Side-chain changes in a minibinder for aspartate 1-decarboxylase

The target, aspartate 1-decarboxylase: MLRFALKSKIHRAKVTHTNLYYEGSITIDEDLLVATDIKPNELVQVVNLNTGARFESYAIRGEKGTGIIGLNGGAARLGQIGDYLLIFTFCLIETVDFSSHKPKIIRVDEQNKPMK

The starting binder, 69 residues long: NFLKEIFDRMADQLVAADEEGDNEELDADIAIEFDPNDPDNPADGKSREEVIRAFVEERGDEDALKALQ

The predicted pose of the binder on its target:
Amino acid sequence: MLRFALKSKIHRAKVTHTNLYYEGSITIDEDLLVATDIKPNELVQVVNLNTGARFESYAIRGEKGTGIIGLNGGAARLGQIGDYLLIFTFCLIETVDFSSHKPKIIRVDEQNKPMK
Amino acid sequence: NFLKEIFDRMADQLVAADEEGDNEELDADIAIEFDPNDPDNPADGKSREEVIRAFVEERGDEDALKALQ
């Protein structure tokens, strides 16, 4: 039997950039992508904690070490610089494997750098 | 699209867990089981293979798509 479970979570990342005129995507500092096993072009679920907006977008690689979180295209209408986001990815696992499942969760500081 | 309903239900639980004080054990316990006998299951009437394929295609995970073949 299959379960839909959490794979990745970036907790309270702060939006640093918006660009309405780019193709729809979310730019994420590569350090955060690697830490949470989010592949480039992987679909992510996003919750804007400031507005309550929920949307999906495709992750694109942002420059490593910059703390960039960019809302591009249609996503730029769903938040602004300084808003805090929850960013999720999900996986399918067998129910028998669920007790050993460990999601990759990262919390970030005000510069979007990994915390404890 | 049944995946969007699943995503919304997962997001509801994850946001609620965040409001209770960001707890990684609560996040790790959040899941939706595909029970073919549950009338509220968003994947009702879908085979296991249909669910896996739809999820893999939505993610765009090329390696997982190859594994299905």

The site lay mostly on the target's β-strands. Its hydrophobic centre included Leu2, Phe4, Leu6, Phe88, Phe90 and Leu92, bordered by charged residues such as Lys7, Lys9, Arg54 and Arg107. The binder laid its first and third helices across this surface, while its loop residues Ile32 and Phe34 made backbone hydrogen bonds to the target's Phe4 and Leu2. All structures and binding outcomes here came from prediction, and none was measured.

When I6M+D22W was introduced into the starting baseline, predicted binding held steady. In the binder's first helix, Met6 rested on the target's Phe4 as isoleucine had. In the following loop, Trp22 gave up the aspartate's salt bridges to the target's Lys9 and Arg107 and lay against His11, Ile105, Ile106 and Arg107. New packing may have offset the lost charge pairs. Neither change was kept.

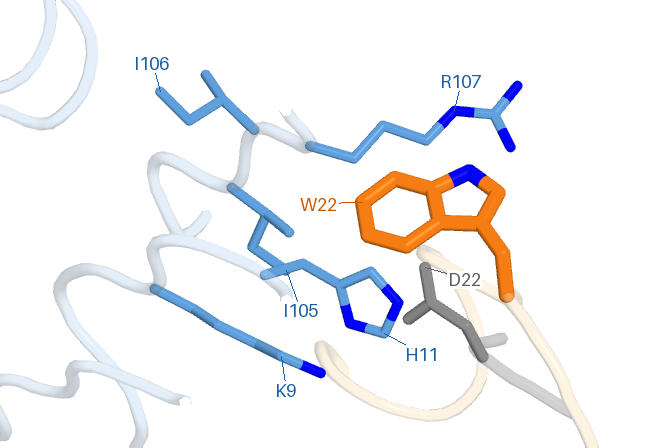
D22W near target Lys9, His11, Ile105 and Arg107, with the old side chain gray, the new one orange and target residues blue. Only one of the repeated predictions is pictured each time, with dashes for its possible hydrogen bonds; the discussion ignores those that don't recur across predictions.

Predicted engagement of the target by the M10F+V15Y mutant waned sharply. In the baseline's first helix, Met10 had touched the target's Phe4, Ala5 and Phe90, and Val15 had met its Val47. The mutant could not be placed reliably, so its contacts were unknown. One or both rings may have been too bulky for a helix face lying close to the sheet.

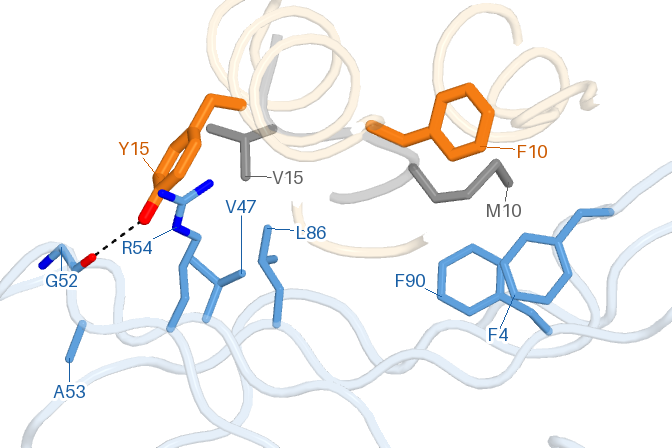
M10F+V15Y with target Phe4, Val47, Arg54 and Phe90.

With F55I+E58D in place, predicted binding fell. Phe55, in the binder's third helix, had spanned the target's Phe4, Phe90, Cys91 and Leu92, whereas isoleucine reached only Phe4 and Leu92. The binder's Asp58 lost the glutamate's contact with target Leu43 and sat near the like charge of target Glu56. Both reduced packing and repulsion were plausible costs.

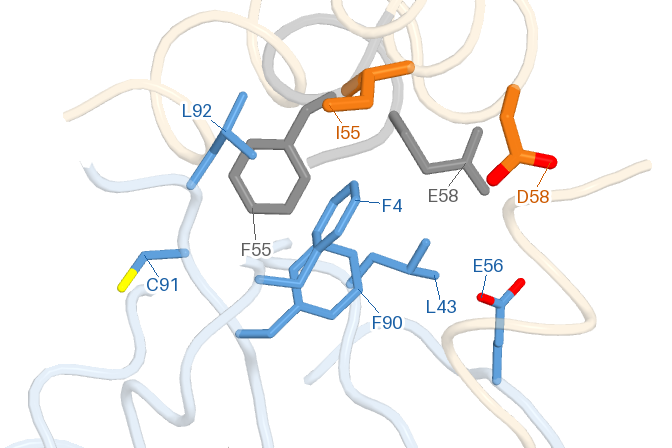
F55I+E58D with target Phe4, Leu43, Glu56, Phe90 and Leu92.

Against the target, the F7N+D18P mutant was predicted to perform far worse than the baseline. The binder's Phe7 had lain on the target's Phe4, Gln45 and Phe90, while its Asp18 had hydrogen-bonded to target His11 and touched Leu86. No trustworthy arrangement emerged for the mutant. Asparagine is a small, polar substitute for a phenyl ring, and proline tends to disrupt helices, so either could have unseated the first helix.

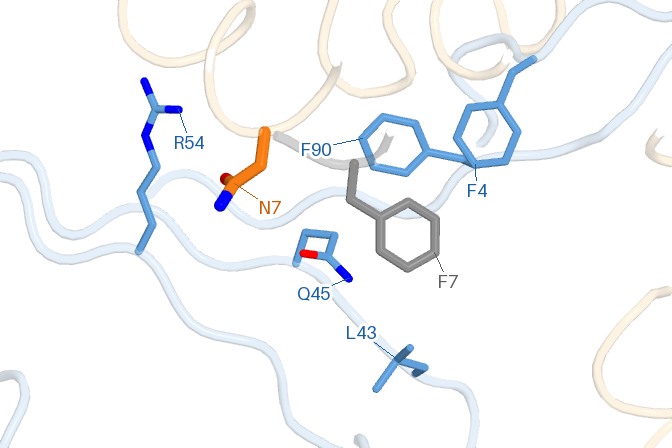
F7N, laid onto the earlier design's pose, with target Phe4, Gln45 and Phe90.

Introducing A11T+L14K gave looser predicted binding. The binder's Thr11 touched target Arg54, just as alanine had. One turn along, Lys14 kept the leucine's contacts with the target's Leu6 and Phe88 but lost Phe90. Placing a charge among these nonpolar residues was the likelier cost, although the changes were not tested separately. The binder's Asp18 gained a salt bridge to target Lys9, evidently without making up the difference.

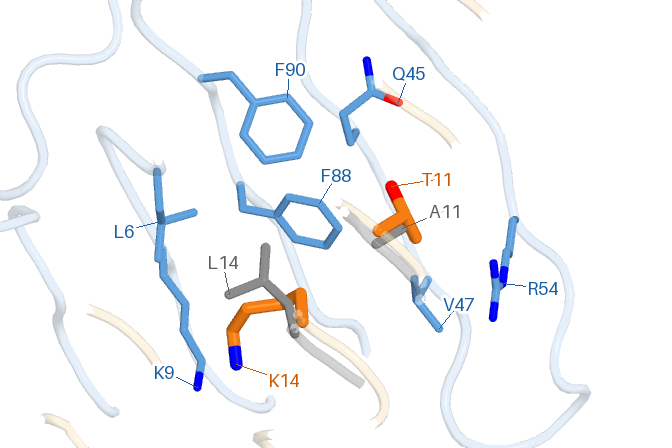
A11T+L14K with target Leu6, Arg54, Phe88 and Phe90.

Modelled engagement by the D18N+F55H mutant weakened. The binder's Asn18 still touched target His11 but no longer hydrogen-bonded to it. Its His55 stayed on the target's Phe4, Phe90 and Leu92 and lost Cys91, while its Leu14 slipped off Phe90. A smaller, more polar ring probably suited this hydrophobic patch less well, though the missing hydrogen bond could also have mattered.

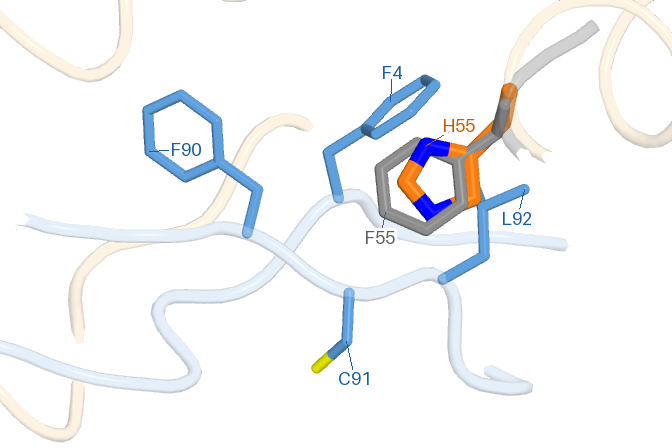
F55H with target Phe4, Phe90, Cys91 and Leu92.

With A11L+F34Y in place, predicted binding rose. The binder's Ala11 had reached only target Arg54, but leucine extended to Gln45, Phe88 and Phe90 as well. In the binder's loop, Tyr34 retained the backbone hydrogen bond to target Leu2 and lost contact with Phe4. The binder's Asp18 also paired with target Lys9. Fuller coverage of the aromatic patch offered one explanation, but neither change was isolated. This mutant became the baseline.

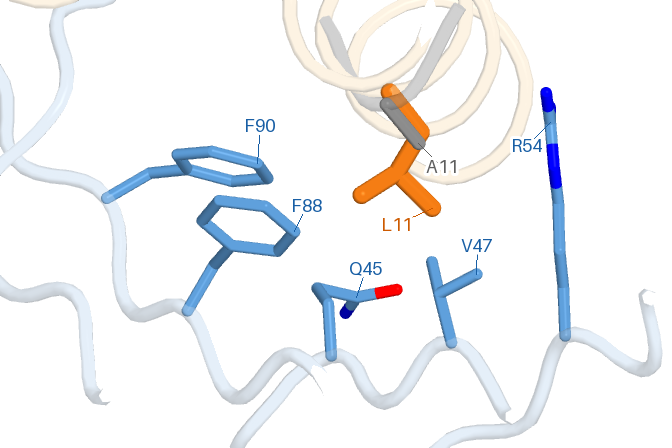
A11L with target Gln45, Arg54, Phe88 and Phe90.

The R59T+A67L mutant outperformed that baseline in the prediction. Arg59, in the binder's third helix, had formed a salt bridge with target Glu42 but also lain close to the positive Lys7 and Lys39. Threonine removed that charge and kept the backbone hydrogen bond to target Leu43, and the binder's Asp61 now paired with Lys7. In the fourth helix, Ala67 had made no lasting contact, whereas leucine reached the target's Leu2, Leu92 and Glu94. Less repulsion and more packing may both have helped, and both changes were carried forward.

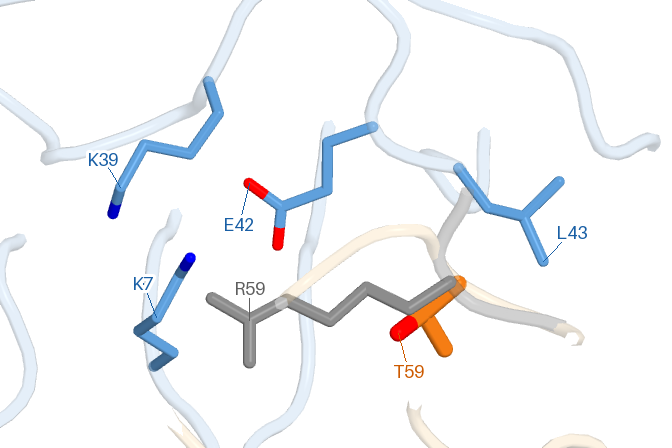
R59T with target Lys7, Lys39, Glu42 and Leu43.

When A31S+D63E was introduced, computed binding stayed about the same. In the binder's loop, Ser31 kept the alanine's contacts with the target's Arg3 and Phe98 and added a hydrogen bond to Arg3. In the fourth helix, Asp63 had been near the like charge of target Asp37, while glutamate made no consistent contact. These apparent gains may have counted for little because water competes for surface hydrogen bonds and screens charges. The baseline was retained.

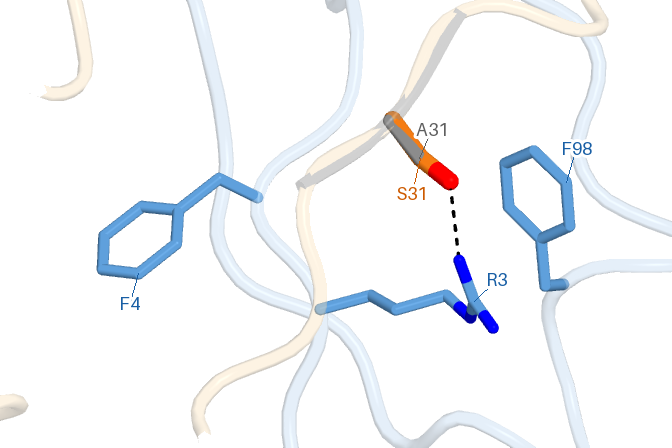
A31S with target Arg3, Phe4 and Phe98.

Predicted engagement by the L11I+E24D mutant persisted essentially unchanged. The binder's Ile11 held on to the target's Gln45, Arg54 and Phe90 but lost Phe88. In the second helix, Asp24 stayed against target Ile105 and added a salt bridge to Arg107. The loss and gain may have cancelled, or both may have been minor. Neither change was adopted.

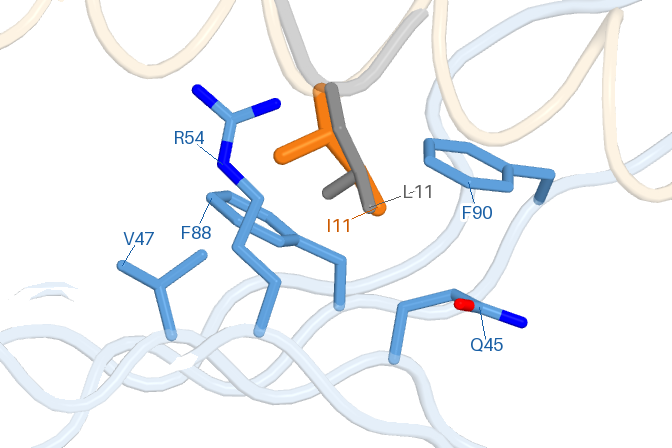
L11I with target Gln45, Arg54, Phe88 and Phe90.

With M10L+D29K in place, modelled binding increased. The binder's Leu10 kept the methionine's contacts with the target's Phe4 and Phe90 but not Ala5, and position 29 in the second helix only grazed target Phe98 before and after. Elsewhere, the binder's Asp61 gained a salt bridge to target Lys39, and its Lys4 lost one to target Glu56. These contacts did not clearly explain the gain, although leucine is less flexible than methionine and may have been easier to hold in place. Both changes joined the baseline.

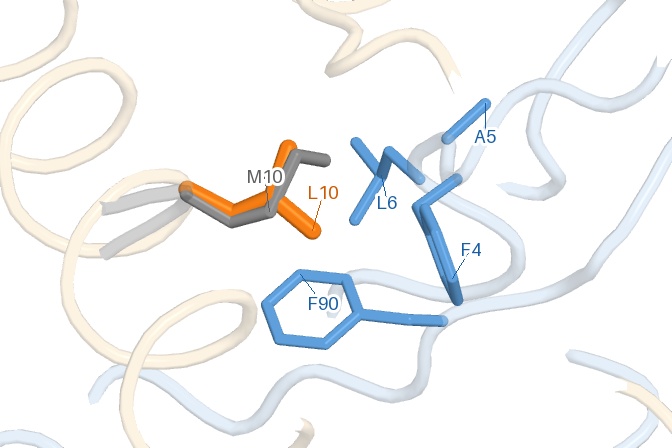
M10L with target Phe4, Ala5, Leu6 and Phe90.

Against the target, the D27N+I52Y mutant was computed to fare far worse than the baseline. Asp27, in the binder's second helix, had formed a salt bridge with target Lys9. Neutral asparagine lost it, while touching the target's Leu6 and Ile105. In the third helix, Tyr52 kept the isoleucine's contact with target Leu2 and added Leu92, but the binder's Asp61 and Leu67 parted from target Lys39 and Glu94, respectively. The missing charge, disturbance by the larger ring, or both could have been responsible.

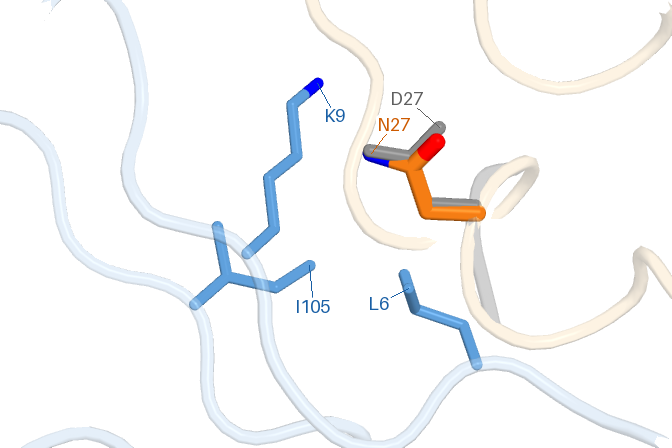
D27N with target Leu6, Lys9 and Ile105.

Introducing L11A+E58Y left predicted binding steady. Back at alanine, the binder's position 11 gave up the target's Gln45, Phe88 and Phe90 and touched only Arg54. The binder's Glu58 had sat near the negative target Glu56, whereas tyrosine hydrogen-bonded to it and leaned on Leu43. This may have compensated for the smaller residue at 11, or leucine there may have mattered less than its contacts suggested. The baseline kept Leu11 and Glu58.

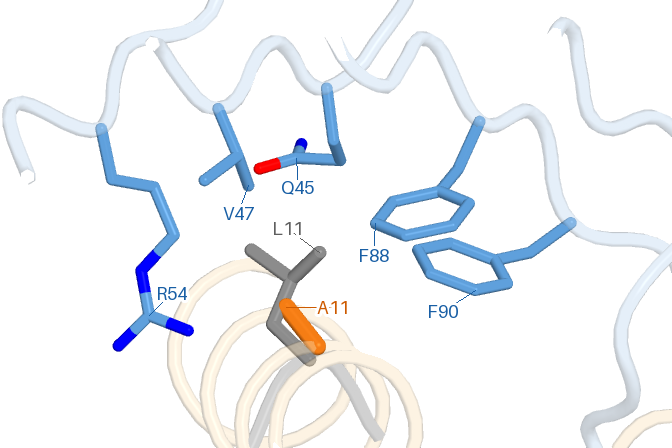
L11A with target Gln45, Arg54, Phe88 and Phe90.

Expected engagement by the I6W+D27S mutant declined. The binder's Trp6 lay on target Phe4 as isoleucine had, but other first-helix contacts shifted, with Phe7 moving from target Gln45 to Phe4 and Val15 leaving target Val47. The binder's Ser27 only brushed the target's Leu6 and Ile105 and made no salt bridge to Lys9. Losing that bridge again accompanied a setback, though the bulky tryptophan could have contributed.

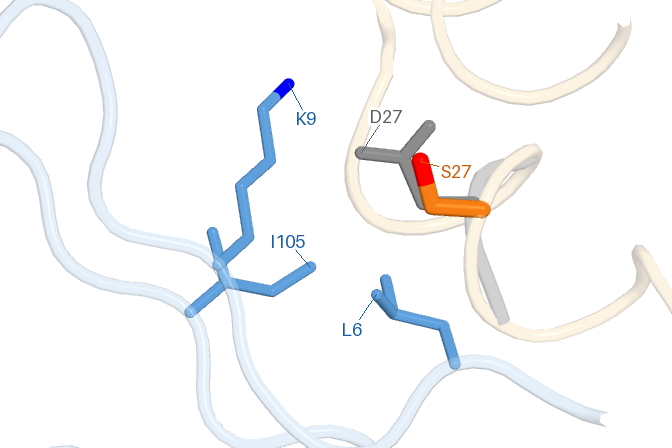
D27S with target Leu6, Lys9 and Ile105.

With V15I+D27E in place, predicted binding stayed level. The binder's Ile15 kept target Val47 and also reached Arg54. Its Glu27 left target Leu6 but preserved the salt bridge to Lys9, while its Asp22 lost contact with Lys9 and His11. Taken with the asparagine and serine mutants, this suggested that negative charge at 27 mattered more than exact length. The changes were not carried forward.

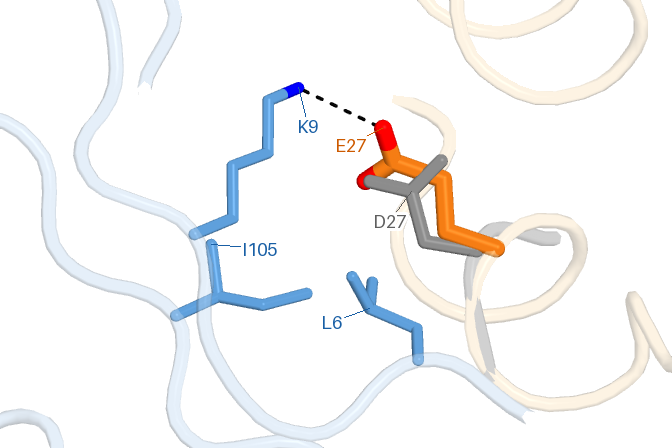
D27E with target Leu6, Lys9 and Ile105.

The D22M+E24M mutant was predicted to perform on par with the baseline. The binder's Met22 lost the salt bridges to the target's Lys9 and Arg107 but still rested on His11 and Arg107, and its Met24 touched target Ile105 as glutamate had. Both acids thus seemed dispensable, perhaps because the binder's Asp18 and Asp27 still paired with Lys9. The baseline stood.

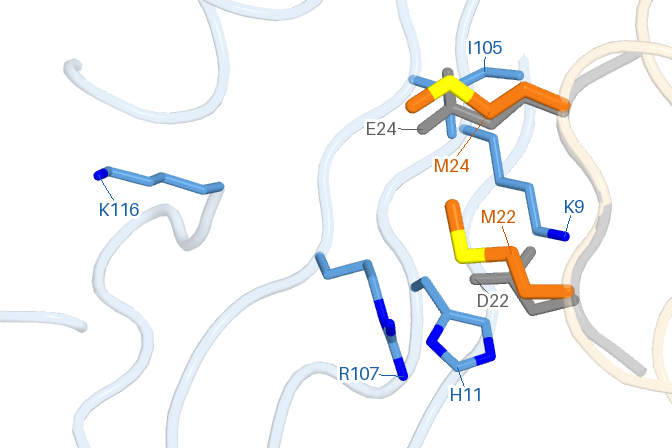
D22M+E24M with target Lys9, His11, Ile105 and Arg107.

The best design overall carried M10L+A11L+D29K+F34Y+R59T+A67L, was modelled with a confident interface, and was predicted to bind far better than the start: NFLKEIFDRLLDQLVAADEEGDNEELDAKIAIEYDPNDPDNPADGKSREEVIRAFVEETGDEDALKLLQ

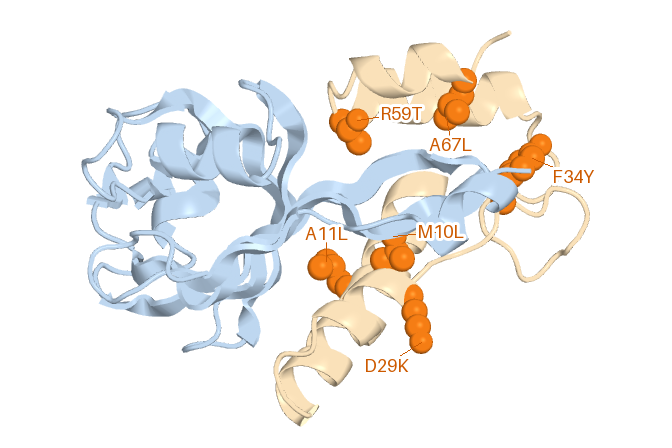
The whole final complex, with the target pale blue, the binder pale orange and side chains that differ from the start as orange spheres.

For this target, the predictions favored hydrophobic coverage of Phe4, Leu6, Phe88, Phe90 and Leu92. The binder supplied it with phenylalanines at 7 and 55 and leucines at 10, 11, 14 and 67, while its residues 32 and 34 bonded to the target's backbone. Around that centre, they favored acids at binder positions 18 and 27 facing target Lys9, a compact valine or isoleucine at 15, and a small neutral residue at 59, near target Lys7 and Lys39. Binder positions 22 and 24 accepted both acidic and nonpolar side chains.

The predictions disfavored mutants with polar or charged residues at binder positions 7 and 14, smaller side chains at 55, proline in the first helix, or no acid at 18 or 27. The same went for mutants with large rings at 6, 10, 15 or 52. Because every mutant carried two changes, each of these single-position preferences remained an inference.